Client: What is the target, and where does the binder sit on it?

Consultant: It is a response regulator receiver protein from Zymomonas mobilis, possibly just one domain of it. The site spans two helices and nearby loops, with hydrophobic side chains bordered by polar and charged ones. All structures and changes in binding here are predictions, not measurements.

Client: The target sequence is: MASRILIVEDNELNLKLFCDLLRAHNFEVEPVRDGRGMLERAQNFMPELIIMDIQLPHVSGLELITQLKKTERLCHIPVMAVTAYAAPEDEQKIRQAGATSYIAKPISVIRFLEAVKALI

The starting design, a 79-residue minibinder, is: VERFLRRLRRGIRRLRRRSGSEEEFARRANRLAREHIRRFAEARRGGSSADRFELAQMRMAIANIADEALLEERRRRAQ

How do they meet?

Consultant: Mostly through the binder's third helix. Its Phe53 lies against target Val109 and Ile110, and its Met60 among Leu17, Phe18 and Ile107 to Val109. Binder Arg59 and Asp67 form salt bridges with target Asp20 and Lys105.

Client: What does F53Y do?

Consultant: It ranks lower, so the start remains the best design so far. Tyr53 keeps target Val109 but loses Ile110, and new contacts from the binder's second helix to target Leu13 do not compensate. A hydroxyl may be a poor match for this nonpolar patch.

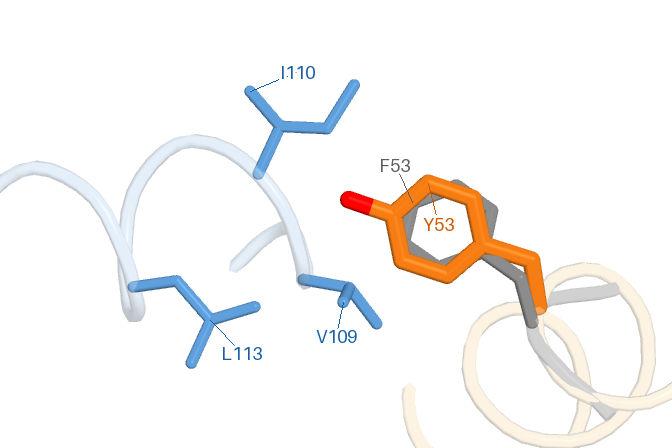
F53Y near target Val109, Ile110 and Leu113, with the old side chain gray, the new one orange and target residues blue. Only one of the repeated predictions is pictured each time, with dashes for its possible hydrogen bonds; a bond that most other predictions lack is treated as absent in the text.

Client: And M60F?

Consultant: That is computed to be favorable, and it is carried forward. In the middle of the third helix, Phe60 retains target Leu17, Phe18, Ile107 and Val109, and reaches Leu21 while giving up Ser108. The ring probably fills this hydrophobic hollow more fully. Binder Gln57 also gains hydrogen bonds to the target backbone, while Asn64 loses its own.

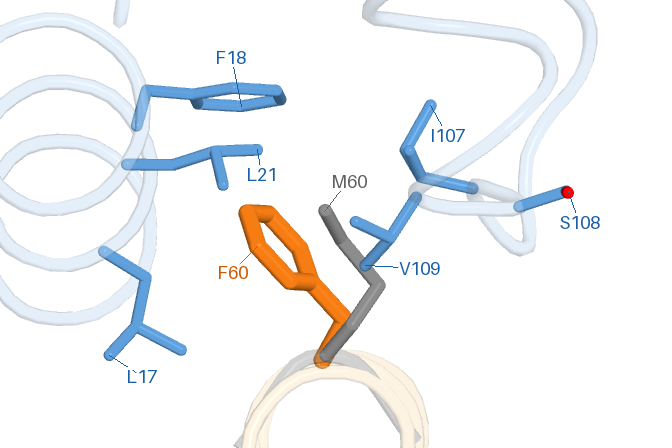
M60F among target Leu17, Phe18, Leu21, Ile107 and Val109.

Client: What about A56F+A63L?

Consultant: The pair ranks higher and joins the best design so far. Both flank position 60 on the same helical face. Ala56 only grazed target Val109, whereas Phe56 covers Leu17, Asp20, Leu21 and Ala24. Leu63 extends the alanine's contact with target Leu13 to Asn14 and Leu17. Binder Phe60 adds target Ser108 and Phe112, and the backbone hydrogen bonding passes from Gln57 back to Asn64. Burying more nonpolar surface is the likely benefit, though this step cannot divide the credit.

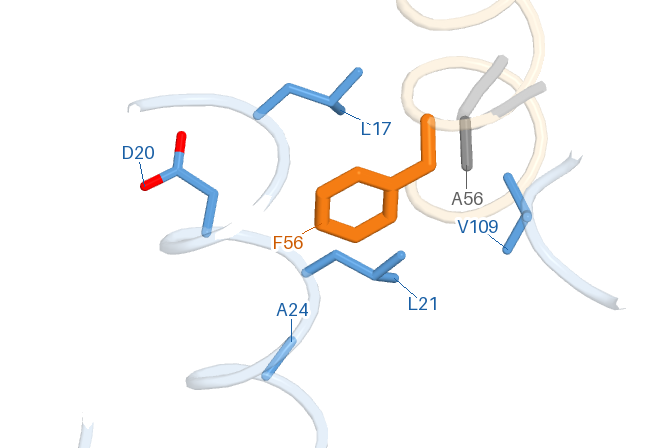
A56F with target Leu17, Asp20, Leu21, Ala24 and Val109.

Client: How does A33S+R52L+F60I+R74Y fare?

Consultant: It ranks far lower and is dropped. No reliable pose emerges, so the new contacts are unknown. Binder Ala33, Arg52 and Arg74 only brushed target Leu13, Ala24 and Gln55, respectively, while Phe60 was deeply engaged. A shorter, branched isoleucine there is a plausible cause, but the other mutations could contribute.

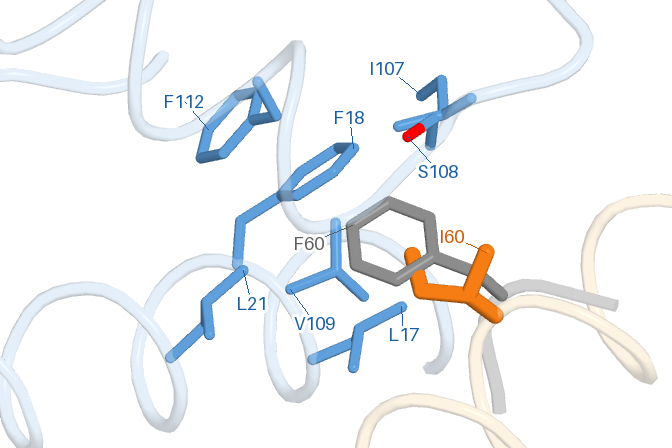
F60I among target Leu17, Phe18, Leu21, Val109 and Phe112.

Client: What happens with F60M+L63A?

Consultant: The ranking is about level, and the best design so far stands. Met60 loses target Leu21 and Phe112, and Ala63 only skims Asn14 and Leu17. This variant is simply the start plus Phe56, so that ring appears to supply much of the predicted gain, and methionine remains workable at 60 alongside it.

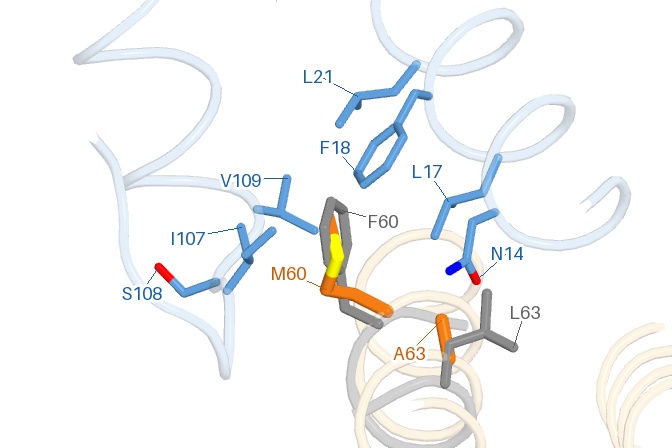
F60M+L63A near target Asn14, Leu17, Phe18 and Leu21.

Client: And R59Q+N64F?

Consultant: They are predicted to destabilize the complex greatly, and are not kept. Binder Arg59 lay against target Leu17 and paired with Asp20, while Asn64 touched Pro106 and hydrogen-bonded to the Ile107 backbone. The variant has no dependable pose, but glutamine lacks the charge and phenylalanine's ring cannot make that hydrogen bond. Either loss could matter.

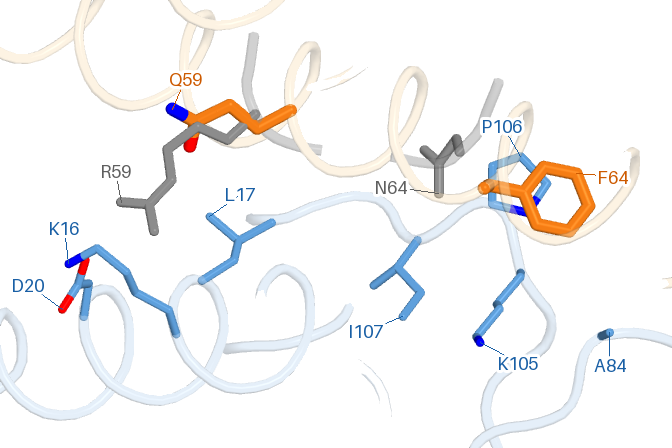
R59Q+N64F near target Leu17, Asp20, Pro106 and Ile107.

Client: What of R34K+D67A+L71M+R74Y?

Consultant: This set is computed to be strongly unfavorable and is discarded, with its placement on the target uncertain. Binder Arg34, in the second helix, paired with target Glu12 and touched Leu13. Leu71 rested on target Tyr85, and Arg74 was marginal. Binder Asp67 had a hydrogen bond to target Asn14 and a salt bridge to Lys105. Alanine can make neither, which makes D67A a suspect, though it is not isolated.

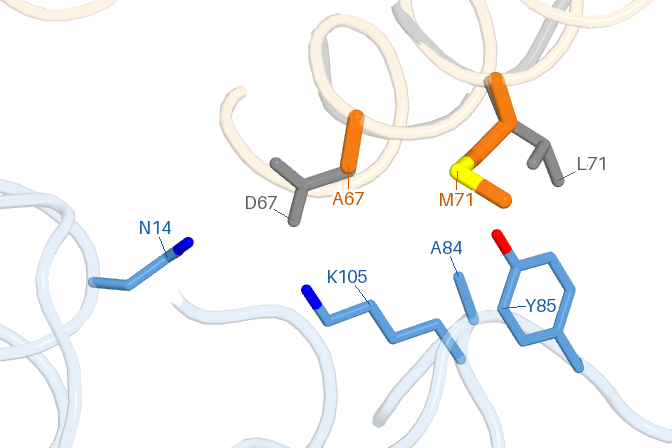
D67A and L71M, laid onto the earlier design's pose, near target Asn14, Ala84, Tyr85 and Lys105.

Client: What does R74I do alone?

Consultant: It is computed to be roughly neutral and is not adopted. Late in the third helix, Arg74 hardly reached target Gln55, and Ile74 has no lasting contact. The arginine seems dispensable.

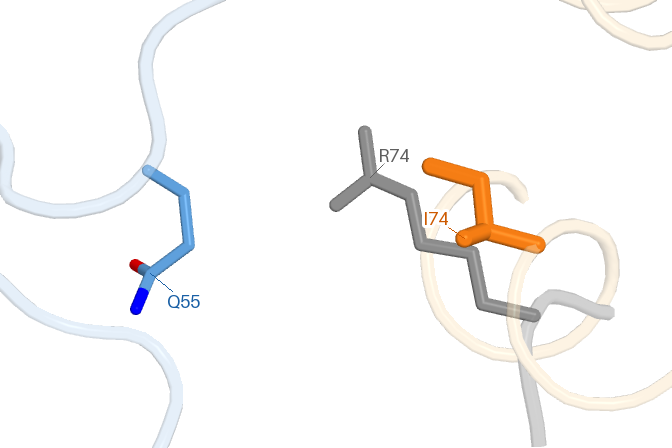
R74I near target Gln55.

Client: How about V1S?

Consultant: It ranks higher and becomes part of the best design so far. Neither valine nor serine at the binder's N-terminus holds a contact with the target, so the contacts do not explain the gain.

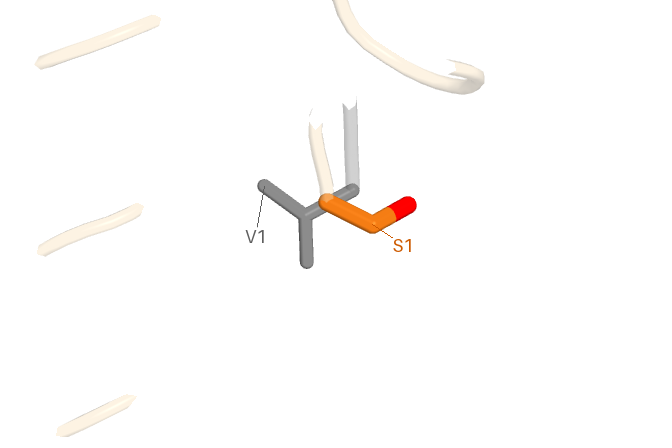
V1S, with no target residue close enough to draw.

Client: And L63R?

Consultant: A large destabilization of the complex is predicted, so Leu63 stays. Arg63 still touches target Leu13 and Leu17 and now hydrogen-bonds to Asn14. However, binder Asn30 loses its hydrogen bond to target Asn11, and Arg34 its salt bridge to Glu12. Since leucine and alanine both fit here, a long, charged side chain probably sits badly between the target's leucines and disturbs its neighbors.

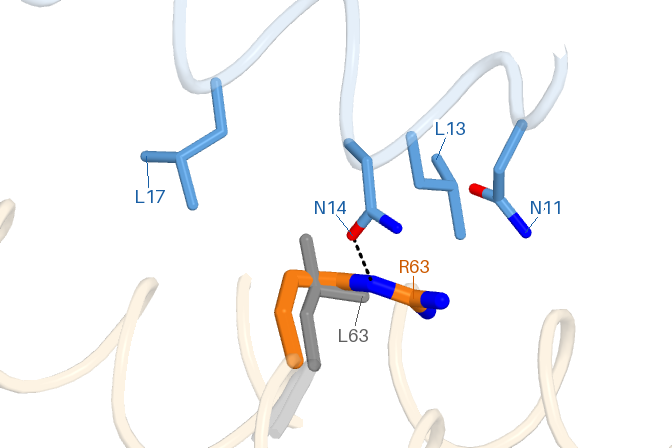
L63R among target Asn11, Leu13, Asn14 and Leu17.

Client: What does R18E bring?

Consultant: The ranking hardly moves, and the mutation is left out. Position 18, in the first helix, is off the interface with either charge. Binder Leu71 picks up target Ala84 without evident benefit.

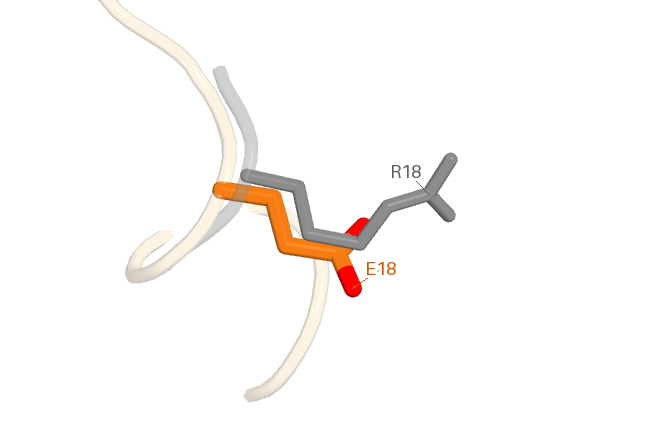
R18E, with no target residue within drawing range.

Client: What about F60L+L71K?

Consultant: That ranks much lower and is set aside. Leu60 loses target Leu21 and Phe112, while Lys71 trades Tyr85 for Ala84. Met60 lost the same contacts in a variant that held level, so that loss alone is an incomplete explanation. Leucine's branched shape, or a charge replacing the nonpolar contact with Tyr85, may be responsible.

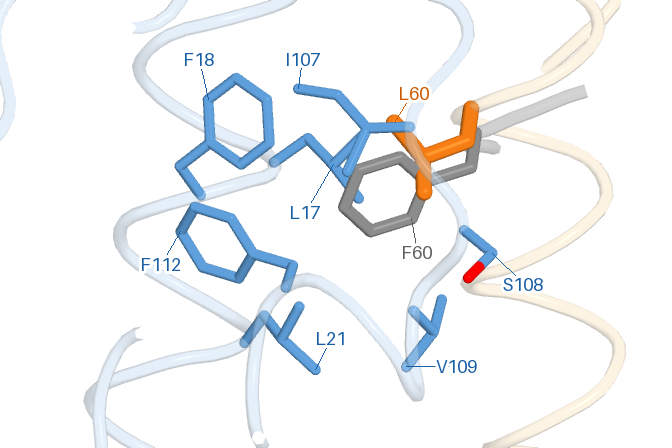
F60L among target Leu17, Phe18, Leu21, Val109 and Phe112.

Client: And A33R+R59V+F60M+L71T?

Consultant: The combination is computed to be highly unfavorable and goes no further. Arg33 only brushes target Asn11, Leu13 and Asn14, and Thr71 still meets Tyr85. Met60 gives up target Leu21, Ser108 and Phe112. Val59 keeps target Leu17 and removes a like charge near Lys16, but forfeits the Asp20 salt bridge. That loss may matter, as may the tendency of valine and threonine to weaken helices, but no single cause is established.

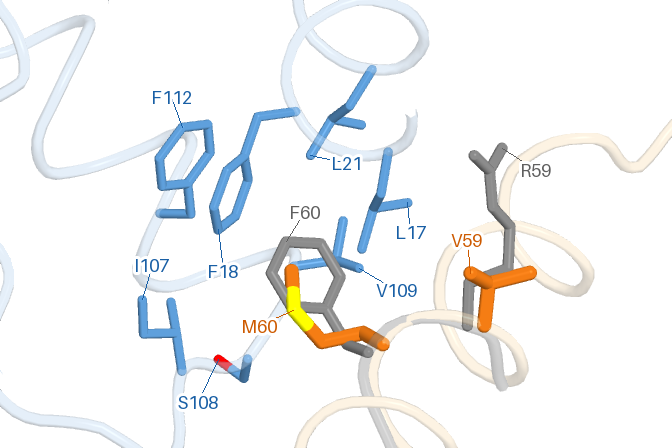
F60M and R59V near target Leu17, Phe18, Leu21 and Phe112.

Client: How does R31A do?

Consultant: It ranks about the same and is not taken up at this step. Although it lies in the second helix, neither side chain engages the target. Binder Leu71 again gains target Ala84.

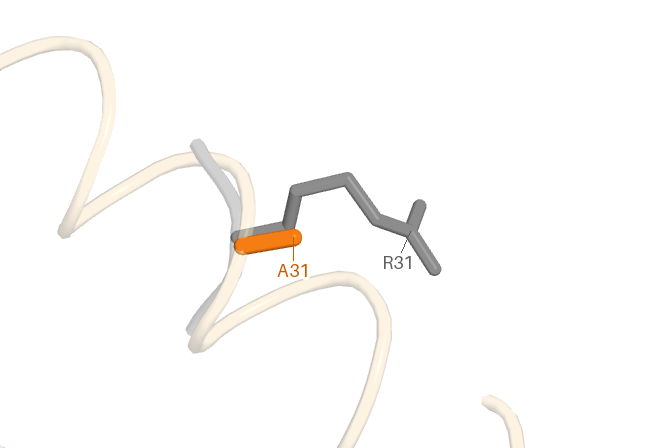
R31A, with no target residue near enough to show.

Client: And R45G?

Consultant: Predicted binding is essentially unchanged, so the best design so far holds. This binder loop position makes no stable target contact before or after.

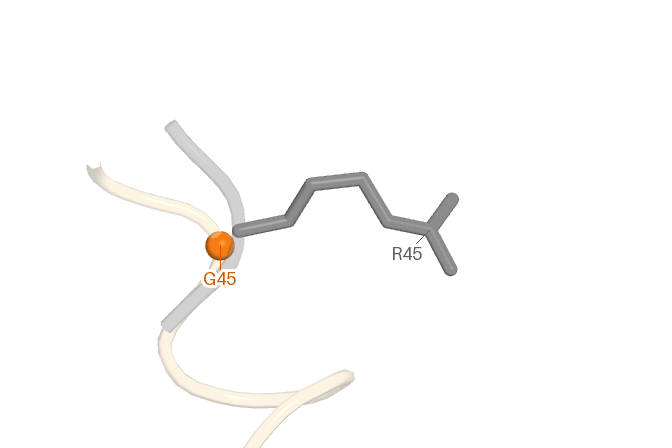
R45G, with no target residue close enough to appear.

Client: What about R31A+A50E?

Consultant: Together they are computed to be about neutral and are not retained. Position 50, early in the third helix, stays clear of the target like position 31, so the added charge has no partner there.

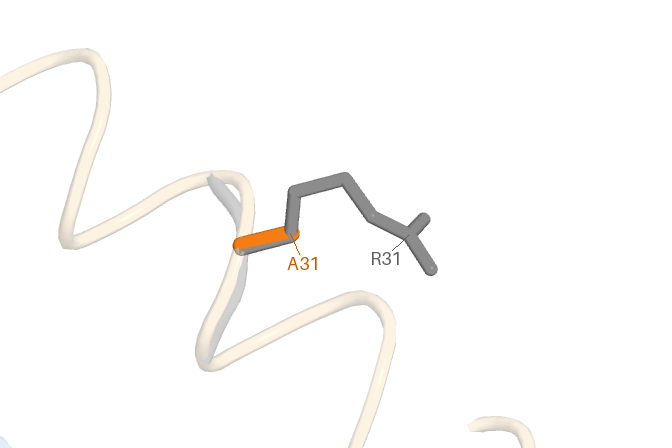
R31A, with no target residue in drawing range.

Client: What comes of G20R+E73D?

Consultant: The pair ranks roughly even and is passed over. Binder position 20 is in a loop and 73 in the third helix, and neither engages the target in either form.

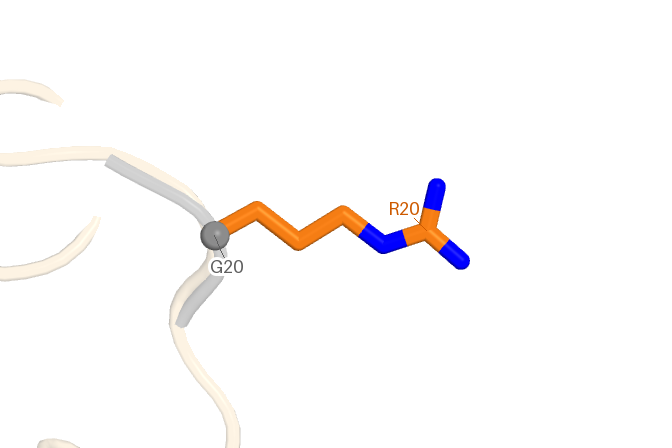
G20R, with no target residue near enough to draw.

Client: And R31A+R44L+Q57E+A66L?

Consultant: These are predicted to stabilize the complex, and all are kept. In the third helix, Glu57 settles against target Val109, which Gln57 only grazed, and Leu66 lightly touches Asn11 and Leu13, where alanine made no contact. Ala31 and the loop residue Leu44 stay off the interface, and binder Asn30 loses its contact with target Leu13. Closer packing at the edges may help, but only R31A has been seen alone, and it was neutral.

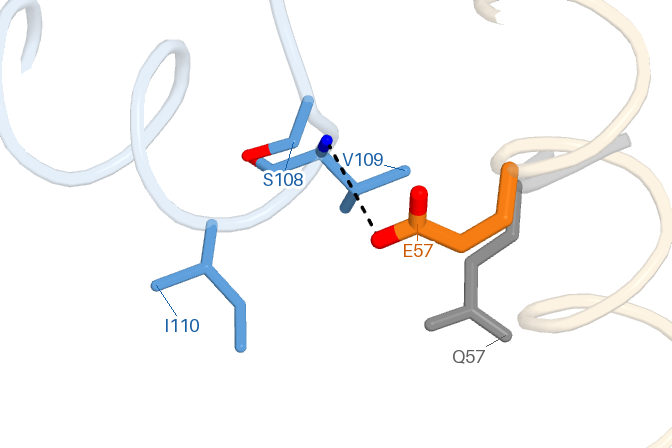
Q57E near target Ser108, Val109 and Ile110.

Client: Which design is best overall?

Consultant: The one with V1S+R31A+R44L+A56F+Q57E+M60F+A63L+A66L. It ranks far higher than the start, and its interface is predicted with confidence.

Its sequence is: SERFLRRLRRGIRRLRRRSGSEEEFARRANALAREHIRRFAEALRGGSSADRFELFEMRFAILNILDEALLEERRRRAQ

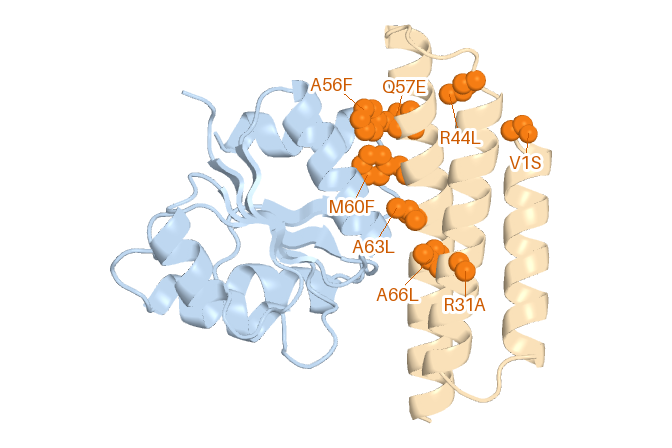
The final complex, with the target pale blue, the binder pale orange and side chains that differ from the start as orange spheres.

Client: So what does this target want from a binder?

Consultant: The predictions favor a helix with a hydrophobic face over target Leu17, Leu21 and Val109. On the binder, that means phenylalanine at 53 and 56, phenylalanine at 60 with methionine a workable alternative, and a nonpolar leucine or alanine at 63.

Around that core, they favor keeping binder Arg59 for target Asp20, Asn64 for the Ile107 backbone, Asp67 for Asn14 and Lys105, and Leu71 for Tyr85, although these were only changed in combinations. They disfavor tyrosine at 53 and especially arginine at 63, and variants with leucine or isoleucine at 60 rank far lower, again alongside other mutations. Most changes away from the interface make little predicted difference.